The starting design is a nanobody modelled against a colicin E3/pyocin S6 family cytotoxin from Enterobacterales, possibly a single domain of it. It sits across a patch of strands and loops, using CDR3, CDR2 and part of its framework.

The target sequence: MAPRGKPPLPAFPDAKTAKKRTPVKGGGTLRSRWKDSKGRIFEWDSQHGTVEMYDRSGRNHLGEFDPVSGVQTKPADPTRRVEK

The starting nanobody: QVQLQESGGGSVQAGGSLRLSCVASGSTFSLYNMDWYRQAPGKQRELVAGINTRGRTLYGDFVKGRFTISRDNAKNTVYLQMDSLKPEDTAVYYCAARRLLDDGGIALYWGHGTQVTVSS

Backbone model:
Amino acid sequence: MAPRGKPPLPAFPDAKTAKKRTPVKGGGTLRSRWKDSKGRIFEWDSQHGTVEMYDRSGRNHLGEFDPVSGVQTKPADPTRRVEK
Amino acid sequence: QVQLQESGGGSVQAGGSLRLSCVASGSTFSLYNMDWYRQAPGKQRELVAGINTRGRTLYGDFVKGRFTISRDNAKNTVYLQMDSLKPEDTAVYYCAARRLLDDGGIALYWGHGTQVTVSS
């Protein structure tokens, strides 16, 4: 379940809901998405309860992060990208 | 720019303890989230513990209360107290410093690593 708190991503308080782009595994719906004031893209990872972060282009994965503490839980993966 | 130097690694018997230190230089330490990662041969680098700029912590599931991360901003140092060590904790341990950049990127700096070897 994507976070619904205020702010929804406490470690990234300027992140706001953005238009969804990325299908969930198995299809049927799109991943919850936010963008911060610098255009970084955050997408919900329901399996781990974390956010996947991308740069503003969506072409560069910056890692997986805990939404409350901001700790990076997995390093950047150069094979991962999303639609801007 | 941030330079990170780990110390405190070495060999220890199972059940023993070690305290790792990582000293940062070259930038304002208090602005950085600090992490410890480890990598064993043939395995991917994995999070051990992280501590944000406000002192909030997160631990990898395998830690199970055995390790404690802390930071001393006056000494530009992050620590990892490792207790109840097991042979499976054998790895190179790396310190990392991370902050979000105004241009939308991430600054990320790694130390050179310190070897921890736990023998049974």

All structures and binding effects here are inferred by computation rather than observed. Numbering runs sequentially along each chain, not by an antibody scheme.

In CDR3, Leu100 and Ile106 cover a largely hydrophobic surface around the target's Met53, while the backbones of Leu101, Gly104 and Gly105 hydrogen-bond to the target's Arg40. The binder's Tyr37, Leu47, Asn52, Arg56, Leu58 and Arg98 line the target loop from Asp66 to Pro75. Each mutant is made from the best design so far, its parent, and compared with it.

The first mutant carries Ile106Leu and Ala107Ser, and predicted affinity falls sharply. In the parent, Ile106 rests on the target's Met53, Leu62 and Phe65, while Ala107 has no consistent partner. The mutant cannot be placed reliably, so there are no new contacts to tell the two changes apart.

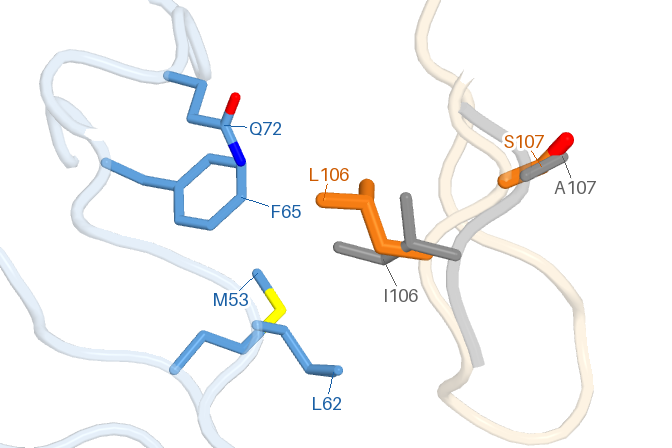
Ile106Leu and Ala107Ser overlaid on the parent's pose near target Met53, Leu62 and Phe65, with old side chains gray, new ones orange and target residues blue. The close-ups each come from a single predicted structure, whose polar contacts are dashed; only those that persist from model to model count as bonds in the text.

Consider Ile106Leu alone: expected affinity is again far below the parent's. No dependable binding mode emerges, so the serine is not needed for the loss. Moving the side chain's branch point may disturb the hydrophobic fit more than this parent can absorb.

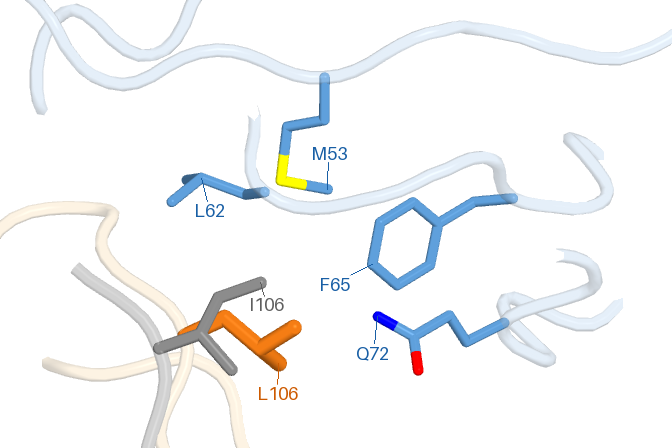
Ile106Leu overlaid on the parent's pose, with target Met53, Leu62, Phe65 and Gln72.

For Gly104Ile, the computed verdict is much weaker binding. The glycine's backbone bonds to the target's Arg40, whereas the mutant finds no convincing position. A bulky, beta-branched residue plausibly restricts a turn that glycine makes easily.

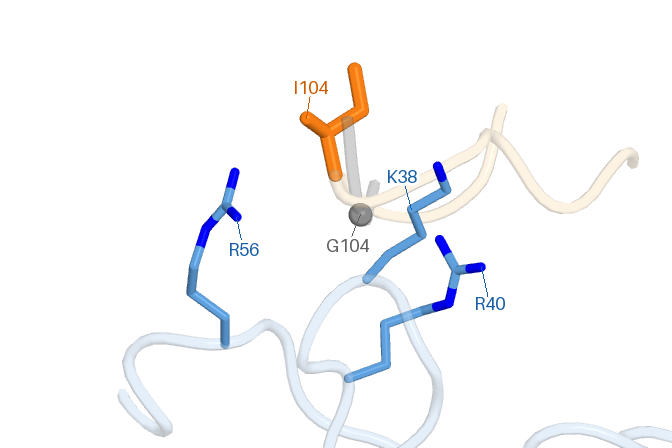
Gly104Ile overlaid on the parent's pose, with target Lys38, Arg40 and Arg56.

Next is Leu100Phe, and modelled affinity worsens greatly. Leucine nestles against the target's Phe12, Arg40 and Met53. A rigid ring may be too large there, though the mutant's placement is too uncertain to show a clash.

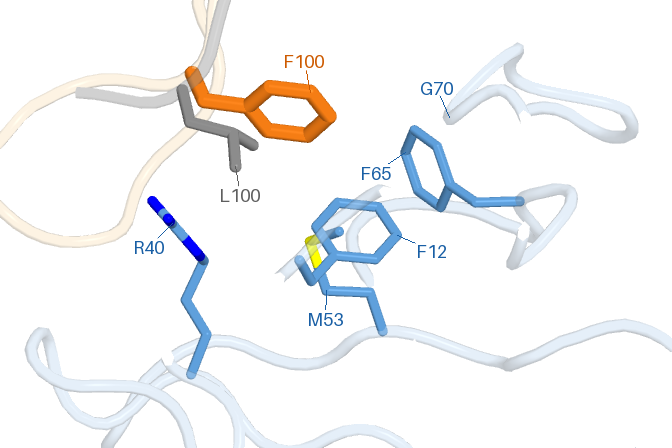
Leu100Phe with target Phe12, Arg40, Met53 and Phe65.

Take Arg98Thr with Gly104His: predicted affinity drops far below the parent's. Arg98 lies against the target's Phe65 and Gln72 and bonds to its Gly70 backbone, a reach threonine probably lacks, while histidine replaces a glycine that holds target Arg40. The complex is poorly defined, and either change could be responsible.

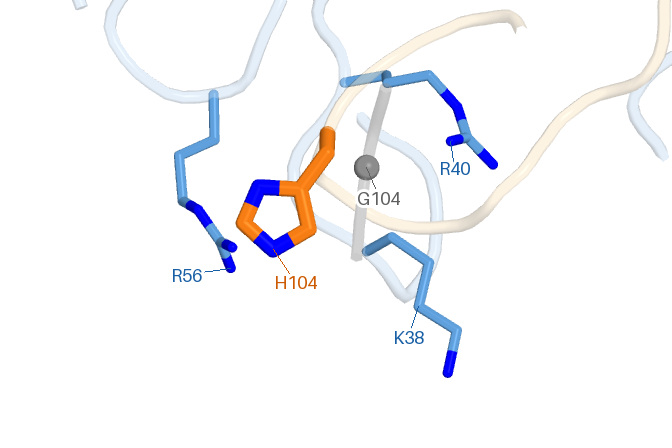
Gly104His overlaid on the parent's pose, with target Lys38, Arg40 and Arg56.

The verdict on Leu101Phe with Gly104Asn is a large loss in computed binding. Both original residues meet the target's Arg40 through their backbones, so the new side chains may alter the loop's shape. No trustworthy complex is available to confirm that.

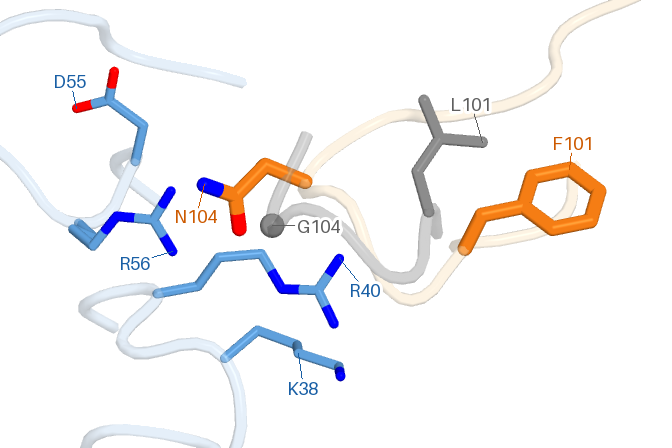
Gly104Asn and Leu101Phe with target Lys38, Arg40, Asp55 and Arg56.

With Ile51Lys and Gly105Ser, expected affinity worsens steeply. Ile51 only grazes the target's Val71, and Gly105 is another backbone partner of its Arg40. The mutant has no clear seat on the target. Lysine could unsettle the nanobody's own packing, or serine could distort CDR3.

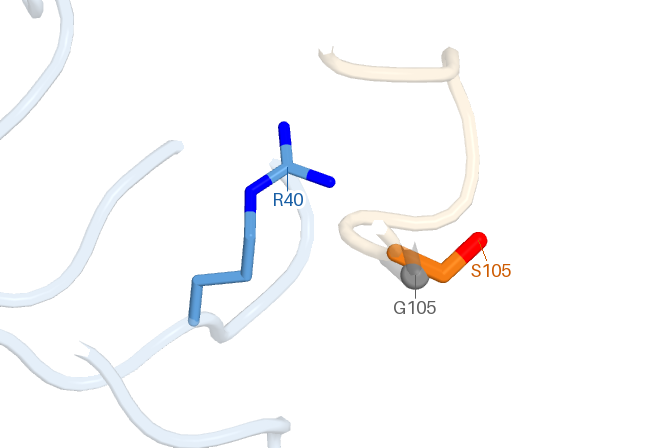
Gly105Ser overlaid on the parent's pose, with target Arg40.

Consider Asp35Ile, in CDR1: predicted affinity rises above the parent's. Aspartate brushes the target's Val71, and isoleucine only brushes Val71 and Gln72. Elsewhere, the binder's Asn33 gains a hydrogen bond to the target's Gly70 backbone, while Leu47 loses its packing against target Val71, and Arg98 against target Gln72. The benefit may come from removing a charge that is costly to shield from water, letting the surfaces settle differently. This mutant becomes the parent.

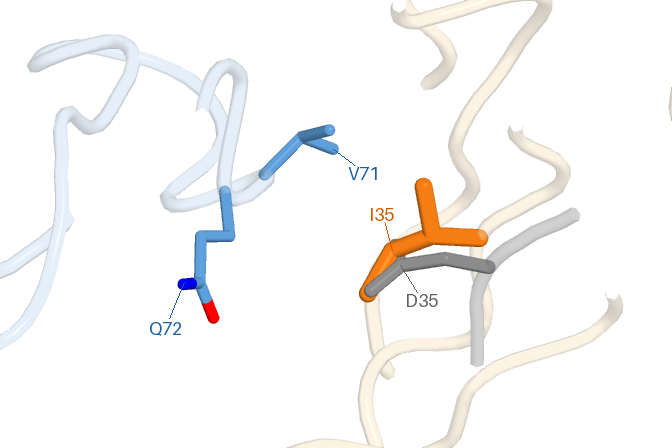
Asp35Ile with target Val71 and Gln72.

For Arg56Tyr with Gly105Thr, modelled binding comes out far worse. The binder's Arg56 lies along the target's Val68 and Ser69, and Gly105 bonds to its Arg40, but the replacements cannot be located with confidence. Both mutants that alter Gly105 fare badly, which is suggestive, although each carries a second change.

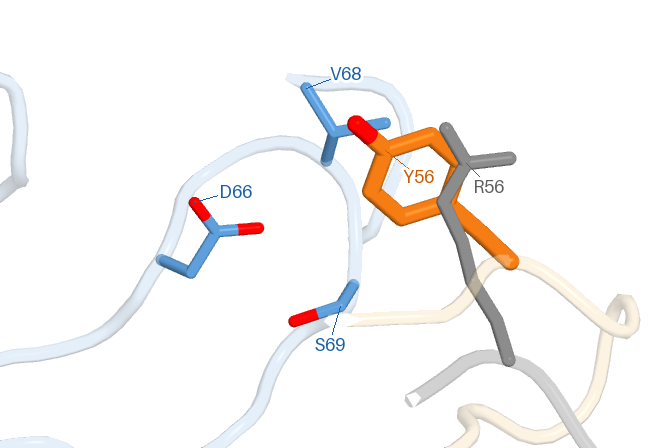
The binder's Arg56Tyr with target Asp66, Val68 and Ser69.

Leu58Tyr and Leu100Tyr come together, and computed affinity falls heavily. Leu58 covers the target's Asp66 and Val71, and Leu100 its Phe12, Arg40 and Met53. The mutant docks in no reliable way. Crowding at position 100 would agree with the phenylalanine result, but the effect at 58 cannot be separated.

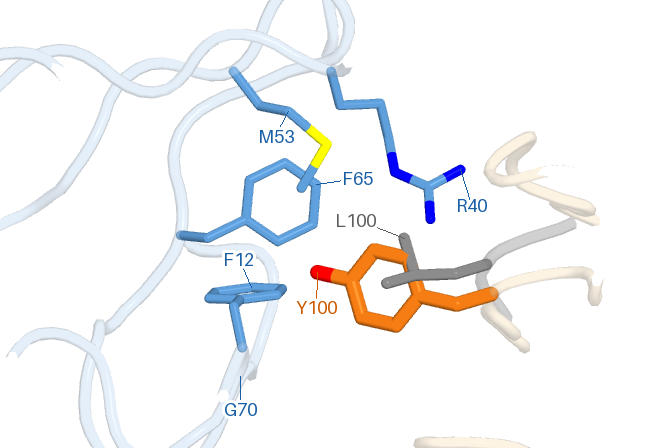
Leu100Tyr overlaid on the parent's pose, with target Phe12, Arg40, Met53 and Phe65.

Now take Gly104Gln: relative to the parent, predicted affinity is much lower. Glutamine keeps the backbone bond to the target's Arg40, packs against its Arg40 and Arg56, and bonds to that Arg56's backbone. Next door, however, the binder's Gly105 loses its bond to Arg40. The added contacts apparently cannot repay a disturbance of the glycine turn.

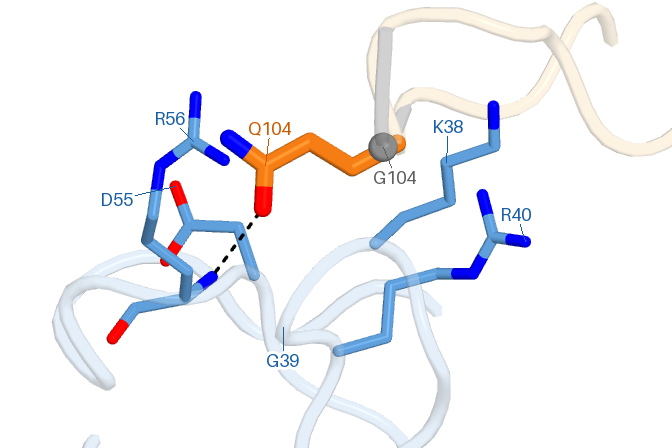
Gly104Gln with target Lys38, Arg40, Asp55 and Arg56.

The verdict on Thr28Ile with Arg98His is improved binding in the model. In this parent, Arg98 touches the target's Phe65 and bonds to its Gly70 backbone. Histidine instead packs against Phe65, Val71 and Gln72 and bonds to the Gln72 backbone. That target glutamine also gains packing from the binder's Ile35 and another hydrogen bond from Tyr37. A compact ring seems to suit this spot. Position 28 makes no steady contact before or after, so histidine is the likelier cause, but no mutant isolates it. Both changes pass into the new parent.

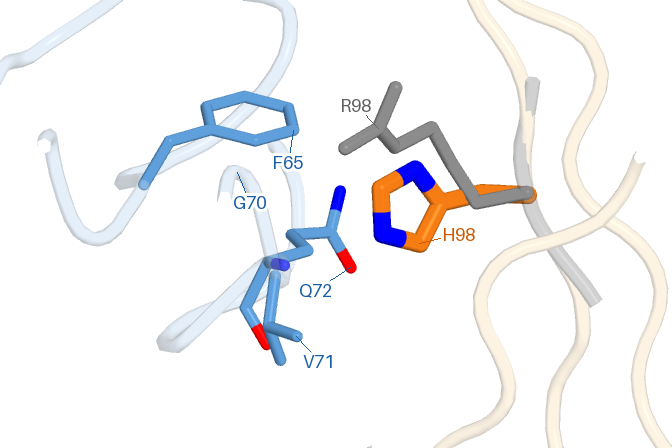
Arg98His with target Phe65, Gly70, Val71 and Gln72.

With Ile51His and Leu108Ile, expected affinity is roughly maintained. Before and after, position 51 just skims the target's Val71 and position 108 its Gln72. Such marginal contacts probably contribute little, and neither change is kept.

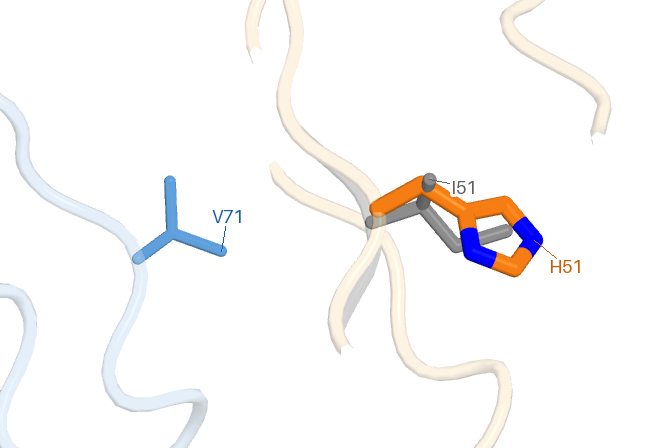
Ile51His with target Val71.

Consider Ile106Leu again, on the current parent: predicted affinity is essentially unmoved. Leucine meets the target's Leu62 and Phe65 just as isoleucine now does, though the binder's Ile35 loses its packing against target Gln72. The same change was very costly in the starting design, so a better anchored interface may be more forgiving. The parent retains isoleucine.

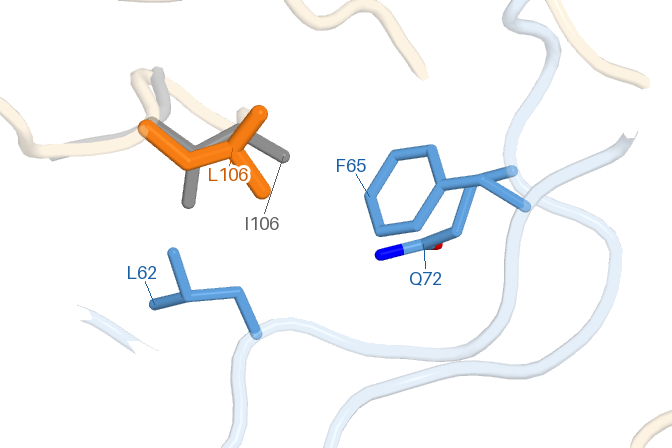
Ile106Leu with target Leu62, Phe65 and Gln72.

For Arg54Asn, computed binding holds about steady. Neither residue at this CDR2 position makes a lasting contact with the target, which fits the indifference. The parent stands.

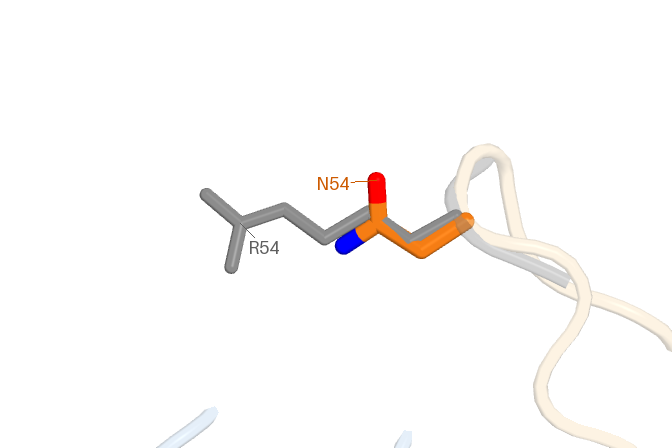
Arg54Asn, with no target residue near enough to draw.

Asp102Glu comes paired with Gly104Arg, and modelled affinity worsens. Either acid at 102 only grazes the target's Lys38. Arginine at 104 gives up the backbone bond to target Arg40 and lies against the target's Lys38 and Arg56, close to the latter's positive charge. The lost bond and the repulsion are plausible causes, though the changes are not separated. Neither is kept.

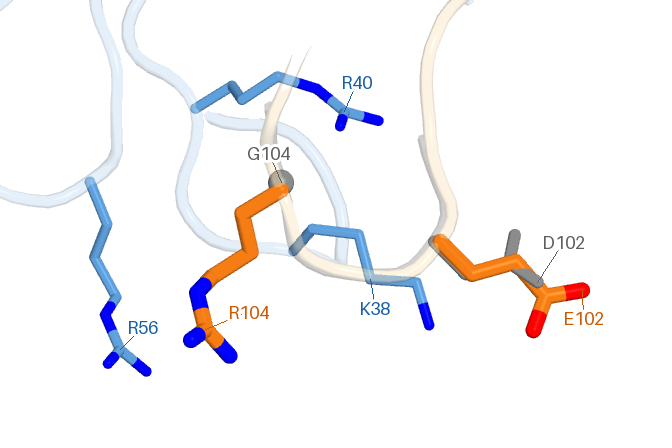
Gly104Arg and Asp102Glu with target Lys38, Arg40 and Arg56.

The best design overall carries Thr28Ile, Asp35Ile and Arg98His. It is predicted to bind far better than the start, with a confidently modelled interface.

Its sequence: QVQLQESGGGSVQAGGSLRLSCVASGSIFSLYNMIWYRQAPGKQRELVAGINTRGRTLYGDFVKGRFTISRDNAKNTVYLQMDSLKPEDTAVYYCAAHRLLDDGGIALYWGHGTQVTVSS

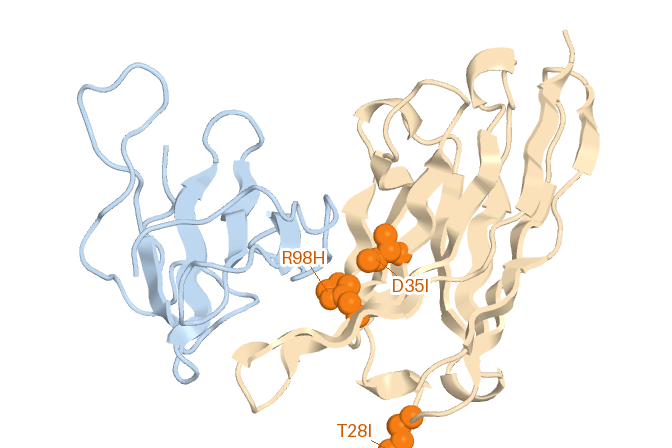
The whole final complex, target pale blue and binder pale orange, with side chains that differ from the start as orange spheres.

The predictions favor a binder that holds three neighboring parts of this target. Along the Asp66 to Pro75 loop, they prefer isoleucine to aspartate at binder position 35 and, probably, histidine at 98, both converging with Tyr37 on the target's Gln72. The binder's Asn33 and Asn52 bond to that loop's backbone, while its Leu47, Arg56, Leu58 and Trp110 supply packing. On the hydrophobic surface, they favor aliphatic side chains: leucine rather than an aromatic at 100, and isoleucine at 106, where leucine is tolerated only in the improved design.

Around the target's Arg40 and Arg56, they favor backbone hydrogen bonds from binder residues 101 and 103 to 105, with glycine at 104 and, less certainly, 105. Every mutant that puts a side chain at 104 is predicted to bind worse, even when it adds contacts, so bulk there is best avoided, as is positive charge beside this basic patch.